Engineer: A phenylalanine stands out at this site, on a target strand where both its backbone and its ring meet the binder. The target is a bilaterian 3-hydroxyacyl-CoA dehydrogenase, and the binder is a 63-residue miniprotein.

Target: MPRPWCTAQQDRFAGLHFFNPVPMMKLVEVIKTPMTSQKTFESLVDFCKTLGKHPVSCKDTPGFIVNRLLVPYLIEAIRLHERGDASKEDIDTAMKLGAGYPMGPFELLDYVGLDTTKFILDGWHEMDPENPLFQPSPSMNNLVAQKKLGKKTGEGFYKYK

Starting binder: MKEVPFLRISVDINYLDFYERDDGSVVAEDQKGKRKKLSKKEISHFGKIASFYNYAIKFLEKQ

Predicted complex (target, then binder):
């Protein structure tokens, strides 16, 4: 069954993918399919600009740009920790200082919600079971099973008040 | 004939699909397969893309 961010349906003309909070987030991913005419694409881009958004274009591929790059990165951070190579805290610090991220990967996982990230990863795993980037994370699955979903539940990879 | 959506509007992991029927009417379909026909007033006053955006954002914010 297709998932919301999975656009394996090749027969739609186009897509617009917004990010929360929609009033404040300037990014819109404009999704082209083989059926999207240039006129339709240009109209969608122009509409996004009239909303004060910054449109970027992407083919109809799972996760488009942001999720396709960010979710595997987050899961790789979990795998680094699962192997015992570094602590969660040090991984977060290294990415903030070394790469300029506003949040480290474990902070971001807890901010987004582990159930949301798991939902996305499971969908990609189902579509491409052999892809090493899409393999399940035992640590994340265990936390979700315990209802430790992140900041919204008071605990995920970290504890919150 | 199986209908083909002409537009998907999504916010994060939630979305609406829009279908156009032969009579020119538009139907929105959510992730659970529930459909609602958009009224002619919802479409004709604002241009089609803006109408679909406004409907989808309002619907998806309530999910």
């Amino acid at each position: 069954m297709p998932r919301p961010w999975c656009t394996a349906q090749q027969d739609r003309f186009a897509g617009l993918h917004f990010f929360n909070p929609v009033p404040m987030m300037k990014l819109v991913e404009v999704i082209k399919t083989p059926m999207t005419s240039q006129k339709t694409f240009e109209s969608l881009v122009d509409f996004c600009k009239t909303l004060g958004k910054h449109p970027v274009s992407c083919k109809d591929t799972p996760g488009f740009i942001v999720n396709r790059l960010l979710v595997p990165y987050l899961i790789e951070a979990i795998r680094l920790h699962e192997r015992g190579d570094a602590s969660k805290e040090d991984i977060d610090t290294a990415m903030k200082l070394g790469a300029g991220y506003p949040m480290g990967p474990f902070e971001l996982l807890d901010y987004v919600g582990l159930d949301t990230t798991k939902f996305i990863l499971d969908g990609w795993h189902e579509m491409d079971p052999e892809n090493p980037l899409f393999q399940p994370s035992p640590s994340m699955n265990n936390l979700v099973a315990q209802k430790k979903l992140g900041k919204k539940t008071g605990e995920g990879f970290y504890k919150y008040k | 004939m199986k209908e083909v959506p002409f537009l998907r509007i999504s916010v994060d992991i939630n979305y609406l699909d829009f279908y156009e029927r032969d009579d020119g009417s538009v139907v929105a379909e959510d992730q659970k397969g529930k459909r609602k026909k958009l009224s002619k007033k919802e479409i004709s006053h604002f241009g089609k893309i803006a109408s679909f955006y406004n409907y989808a954002i309002k619907f998806l914010e309530k999910q």

How do they fit together?

Analyst: Every structure and outcome here is a computational prediction, and none comes from an assay. That phenylalanine is target F18. The binder's first strand pairs with the target backbone from F13 to F18, and the following loop reaches target N20, T116, F119 and I120. A binder helix lies against target L44, F47 and L51.

Engineer: The first candidate combines Y15M, A50M and Y53R. Binder Y15 only grazes target R3 and P4, A50 touches target F47, and Y53 rests on target F18, F47 and L51. What happens?

Analyst: Predicted binding is reduced. The pose shifts, several hydrogen bonds disappear, and M15 finds no stable partner. M50 and R53 both touch target F47, but R53 loses the other two contacts. Replacing an aromatic ring with a charge on a hydrophobic patch may be the cost, though the three mutations are not separated.

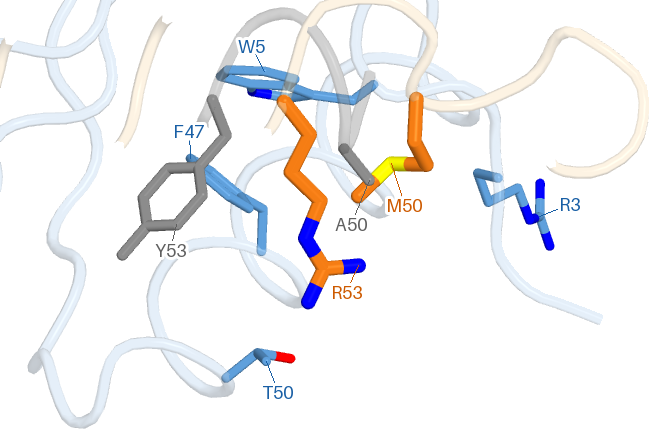
Y53R and A50M near target F47 and T50, with the old binder laid onto the new pose, old side chains in gray, new ones in orange and target residues in blue. Each close-up shows one of several predicted models, with close polar atoms joined by dashes; some don't hold up in repeat predictions, and the text doesn't count them.

Engineer: What about S10F? The serine sits in the first strand, hydrogen-bonding to the backbone of target L16 and F18.

Analyst: Predicted binding is essentially unchanged. F10 keeps the strand pairing and adds packing against target W5, H17 and F64. Losses may offset that, including the serine's extra hydrogen bond and binder V11's contact with target F18. The starting design remains the incumbent.

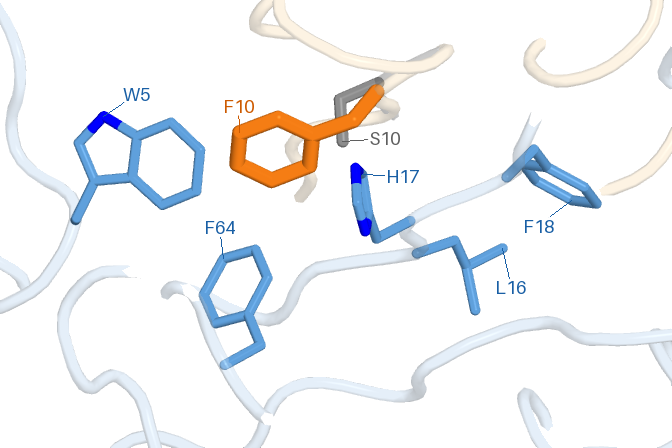
S10F among target W5, H17 and F64.

Engineer: Take V4L, R8A and I9D, all in that strand. V4 touches target D11, I9 touches target F18, and R8 lies against target R12 while hydrogen-bonding to target P4, A14 and L16.

Analyst: This is expected to be a much weaker binder. No reliable pose emerges, so new contacts cannot be read. Aspartate favors strands poorly and would put a charge beside target F18, making I9D a plausible but unproven culprit.

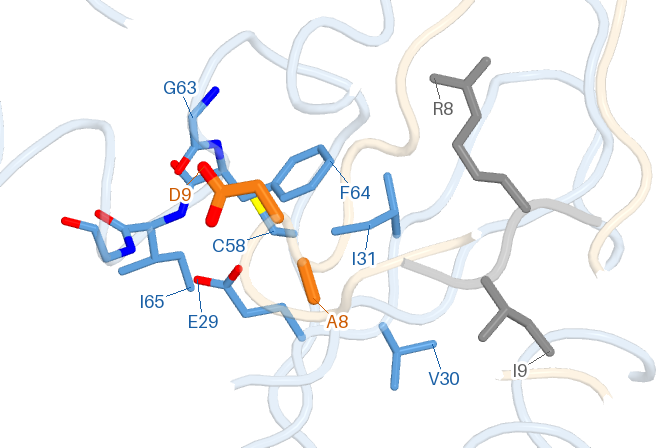
R8A and I9D laid onto the earlier design's pose, near target I31, F64 and I65.

Engineer: And S10L, V11F and Y53W? S10 pairs with the target strand, V11 touches target F18, N20 and V22, and Y53 covers target F18, F47 and L51.

Analyst: Predicted binding is sharply reduced, and the binder's placement is again uncertain. Positions 11 and 53 both border target F18, so enlarging them together may overcrowd it.

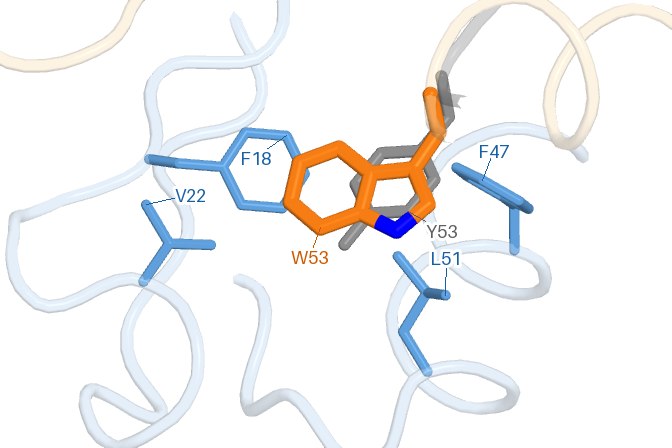
Y53W with target F18, V22, F47 and L51.

Engineer: Suppose S10F comes with P5K and I49L. Besides S10's strand pairing, P5 touches target R12 and hydrogen-bonds to target F13, while I49 meets target S43, L44 and F47.

Analyst: Predicted binding is improved, and this becomes the incumbent. In a shifted pose, F10 meets target W5, H17 and F64, and L49 keeps target L44 and F47. K5 lies against target F13 and hydrogen-bonds to the backbone of target P4, despite the like charge of target R3 nearby. Removing proline frees a backbone NH, which may help the strand settle, but the gain belongs to the combination.

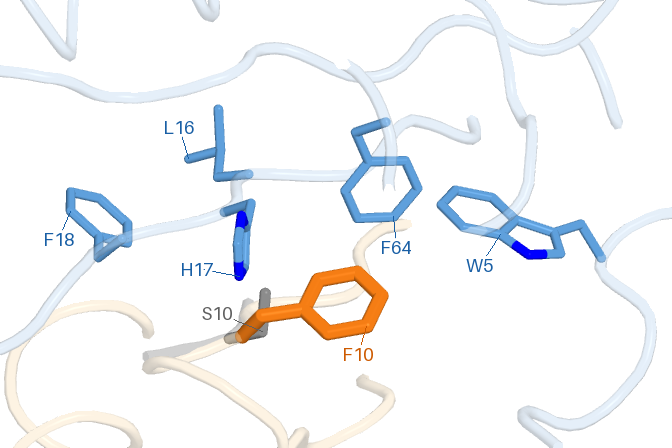
S10F beside target W5, L16, H17, F18 and F64.

Engineer: On that incumbent, consider Y15E, A50M and Y53I. Y15 now touches target P2 and hydrogen-bonds to the backbone of target R3. A50 touches target F47, and Y53 spans target F18, V22, F47 and L51.

Analyst: Together they are expected to hurt badly. E15 forms a salt bridge with target R3, and M50 reaches target L51. I53 touches target L16, F18 and F47 but gives up V22 and L51, and binder V11 also loses target V22. Isoleucine may cover this broad patch less well than a ring, although methionine at 50 could also be responsible.

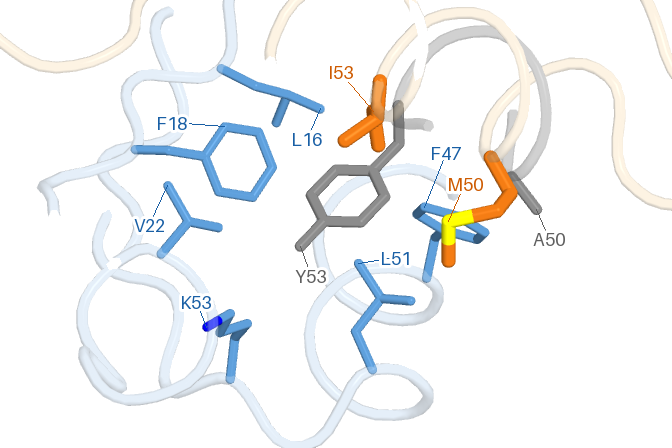
Y53I and A50M near target F18, V22, F47 and L51.

Engineer: How does Y19F fare? This second-strand tyrosine just brushes target R3.

Analyst: Predicted binding stays about level. F19 has no lasting target contact, so the hydroxyl probably contributes little. The incumbent stands.

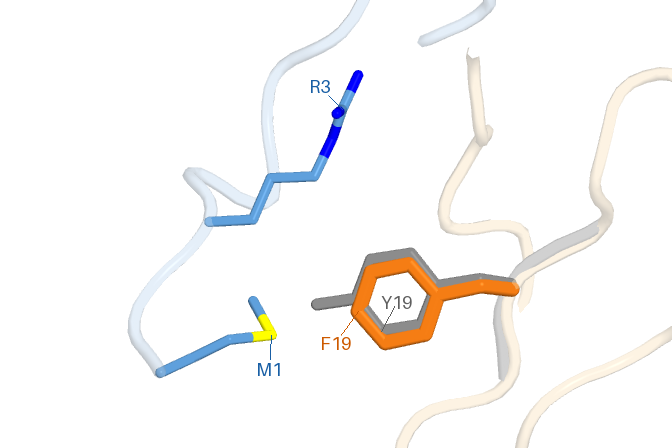
Y19F near target M1 and R3.

Engineer: What does Y15E do alone, replacing the tyrosine against target P2 and R3?

Analyst: Predicted binding is unchanged, so it is not adopted. E15 holds no consistent contact this time, suggesting that the tyrosine's contacts are dispensable. That points toward positions 50 and 53 for the earlier triple's large loss.

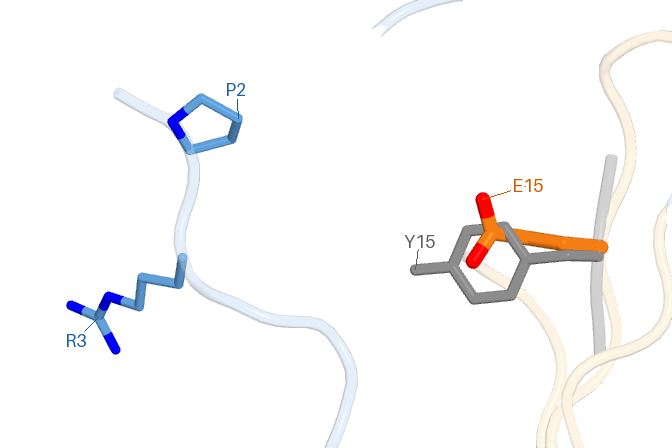
Y15E with target P2 and R3.

Engineer: Then E29Q, in the third strand, where the glutamate forms a salt bridge with target R3?

Analyst: It is expected neither to help nor to hurt, and the incumbent stays. Q29 loses the contact. An exposed salt bridge competes with water, which may explain its low value.

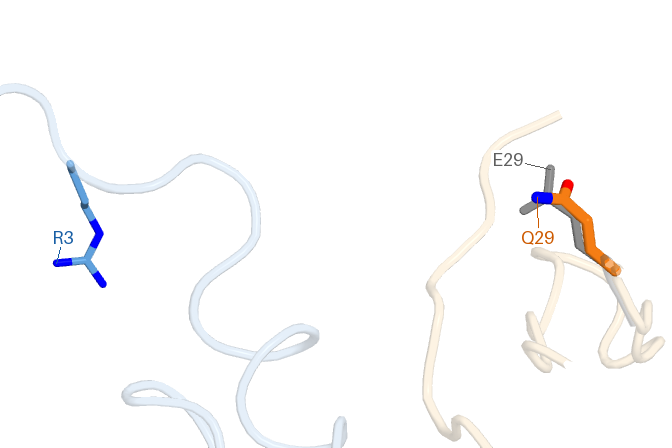
E29Q near target R3.

Engineer: Another candidate has D12N, D17Y and E29Y. D17 and E29 form salt bridges with target R3. Loop residue D12 hydrogen-bonds to target H17 and F18, and to both the backbone and side chain of target N20.

Analyst: Expect a far weaker binder. The pose moves, and N12 retains target H17 and F18 but loses N20 entirely. Y17 meets target W5 and F13, while Y29 has no regular partner. Asparagine swaps one of aspartate's acceptor oxygens for a donor, which could break the loop's anchoring. Losing both salt bridges at once may also matter.

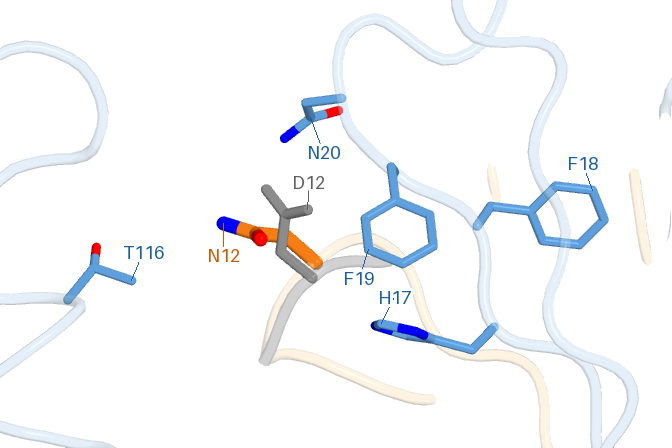
D12N near target H17, F18 and N20.

Engineer: What about A50E, where the helix alanine touches target F47?

Analyst: It is expected to help, and it joins the incumbent. E50 still lies against target F47, with no new partner, so the contacts don't explain the gain. Perhaps its methylenes cover the ring while the carboxylate stays in water.

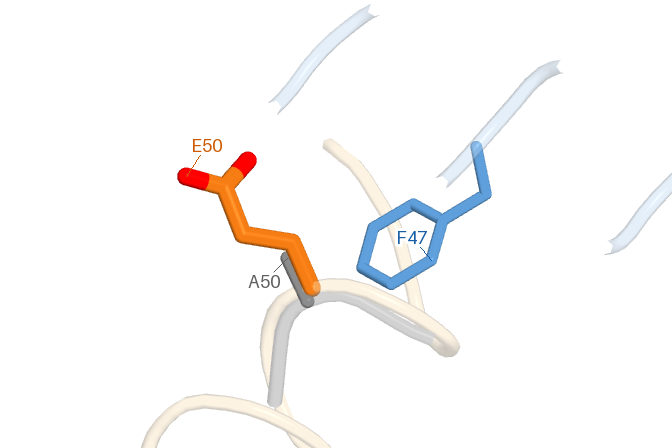
A50E beside target F47.

Engineer: And R8F? The arginine now lies against target W5 and F13, its backbone paired with target A14 and L16.

Analyst: Predicted binding is reduced. F8 keeps the pairing and target F13, adds packing on target A14, G15 and I31, and loses target W5. More contacts need not mean a better fit: a rigid ring may suit this spot less than a flexible chain with a water-friendly tip.

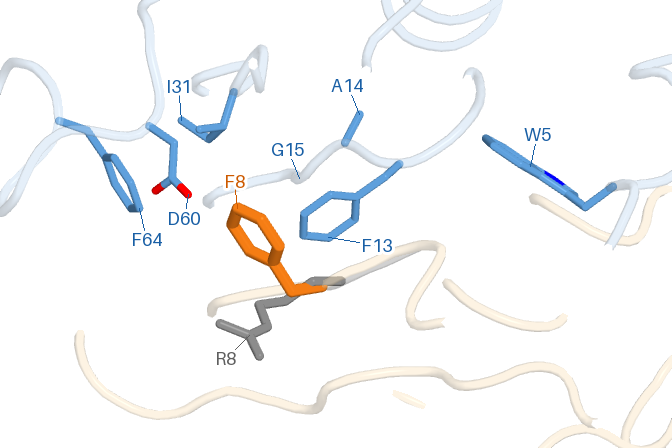
R8F near target W5, F13, G15 and I31.

Engineer: Consider F10T. The phenylalanine pairs with target L16 and F18 and nestles against target W5, H17 and F64.

Analyst: That is expected to hurt. T10 preserves the backbone bonds but, of those three side chains, reaches only target H17. Threonine favors strands, so lost aromatic packing is the likelier cause. The ring seems useful in this design, although adding it to the starting one made little difference.

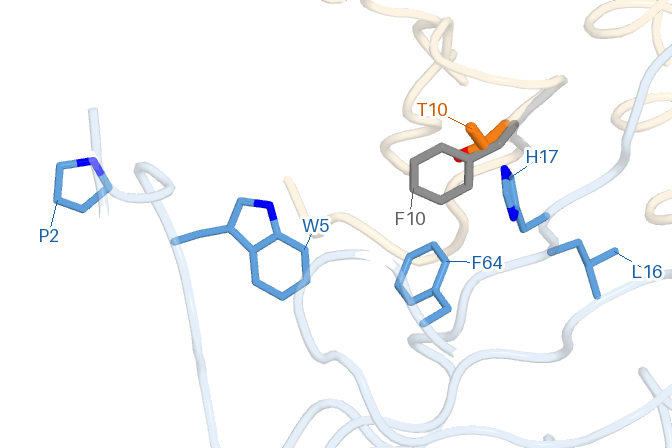
F10T with target W5, H17 and F64.

Engineer: What of F46G, in the loop before the helix? F46 has no persistent target contact.

Analyst: This is expected to be a stronger binder, and it becomes the incumbent. G46 makes no contact either, but binder E20 gains a salt bridge with target R3. The effect looks indirect, perhaps because glycine allows a more comfortable turn into the helix.

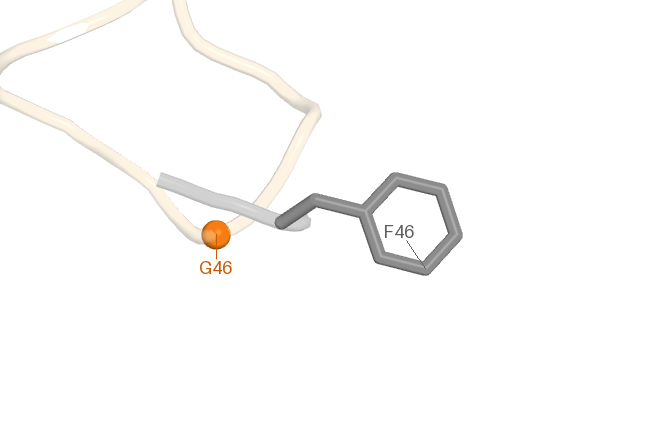
F46G, with no target residue close enough to be drawn.

Engineer: Does I9V matter, given that I9 rests on target F18?

Analyst: Predicted binding is about the same. V9 keeps that contact, though binder E20 loses its packing against target R3. Either branched hydrophobic side chain appears adequate, and the incumbent keeps isoleucine.

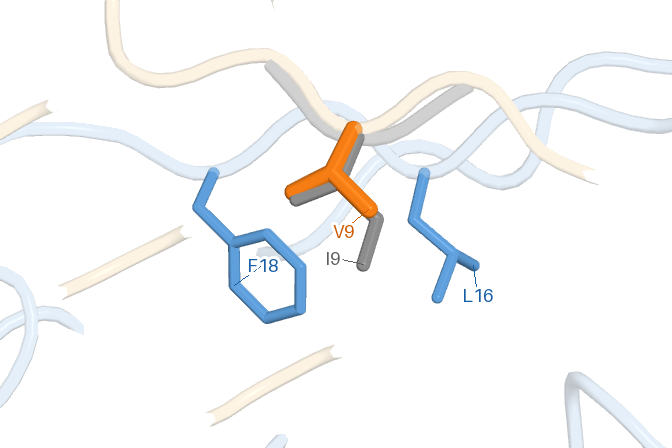
I9V near target L16 and F18.

Engineer: How about V4M, K48R and L49A? V4 skims target Q9, K48 has no stable contact, and L49 sits against target L44 and F47.

Analyst: The set is expected to hurt. M4 reaches target Q9 and R12, and R48 stays clear of the target. A49 keeps target F47 but loses L44, while binder E20 loses packing on target R3. Thinner hydrophobic packing at 49 is a likely cause, though it is not isolated.

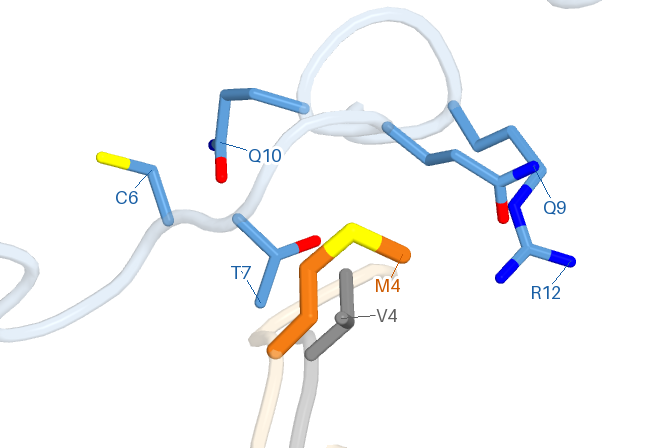
V4M near target Q9 and R12.

Engineer: And F52Y, at a helix position without a sustained target contact?

Analyst: Predicted binding is effectively unchanged, leaving the incumbent in place. Y52 also stays off the target. Binder E20's salt bridge with target R3 vanishes without evident cost, which argues against it explaining the gain from F46G.

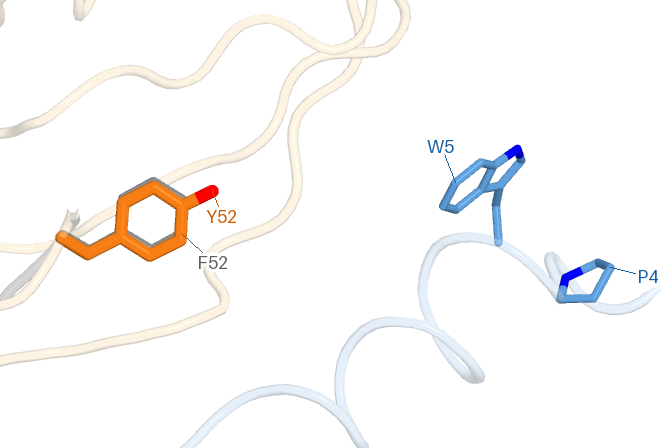
F52Y near target P4 and W5.

Engineer: Take K5Y, F6R and I13W. K5 touches target F13, F6 touches target R12, and I13 fits against target T116, F119 and I120.

Analyst: Predicted binding is reduced. The pose shifts, with Y5 still on target F13. R6 forms a salt bridge with target D11 but sits near positively charged target R12. W13 keeps target T116 and I120, exchanging F119 for N67, and binder R8 loses target F13. Repulsion at 6 or excess bulk at 13 could each contribute.

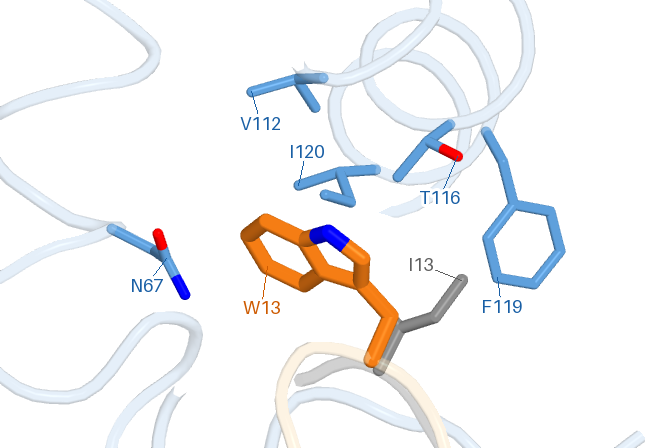
I13W among target N67, T116, F119 and I120.

Engineer: Which design comes out best overall?

Analyst: The incumbent carrying P5K, S10F, F46G, I49L and A50E. Its predicted binding is greatly improved over the start, and its interface is modelled with confidence.

Final binder: MKEVKFLRIFVDINYLDFYERDDGSVVAEDQKGKRKKLSKKEISHGGKLESFYNYAIKFLEKQ

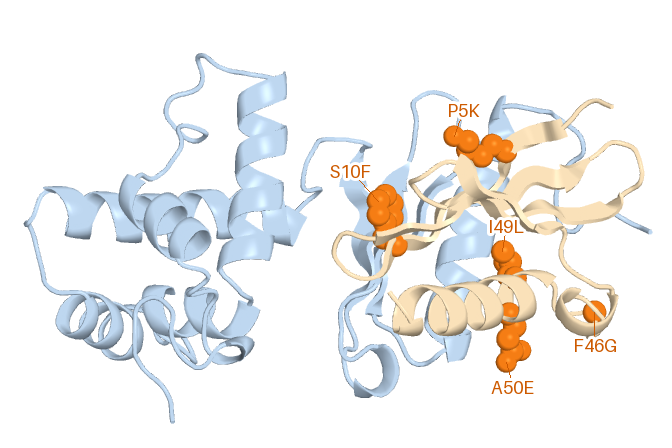
The whole final complex, with the target in pale blue, the binder in pale orange and side chains that differ from the start as orange spheres.

Engineer: So what does this target want from a binder?

Analyst: The predictions favor a strand paired through binder positions 8, 10 and 12 with target A14, L16 and F18. Single mutations support arginine over phenylalanine at 8, phenylalanine over threonine at 10, and either isoleucine or valine at 9. They also favor glutamate over alanine at 50, and glycine at 46, away from the interface.

Evidence from combined mutations is less certain. It favors lysine at 5, valine at 11 against target V22, aspartate at 12 to hold target N20, and isoleucine at 13 against target T116, F119 and I120. On the helix, it favors leucine at 49 against target L44 and F47, and tyrosine at 53 across target F18, F47 and L51.

The changes to avoid, on that same evidence, are a charge at 9, bulkier rings at 11 or 13, a shortened side chain at 49, and replacement of Y53. Individual contacts with target R3 appear to add little, so the predictions put strand pairing and well-fitted hydrophobic packing first.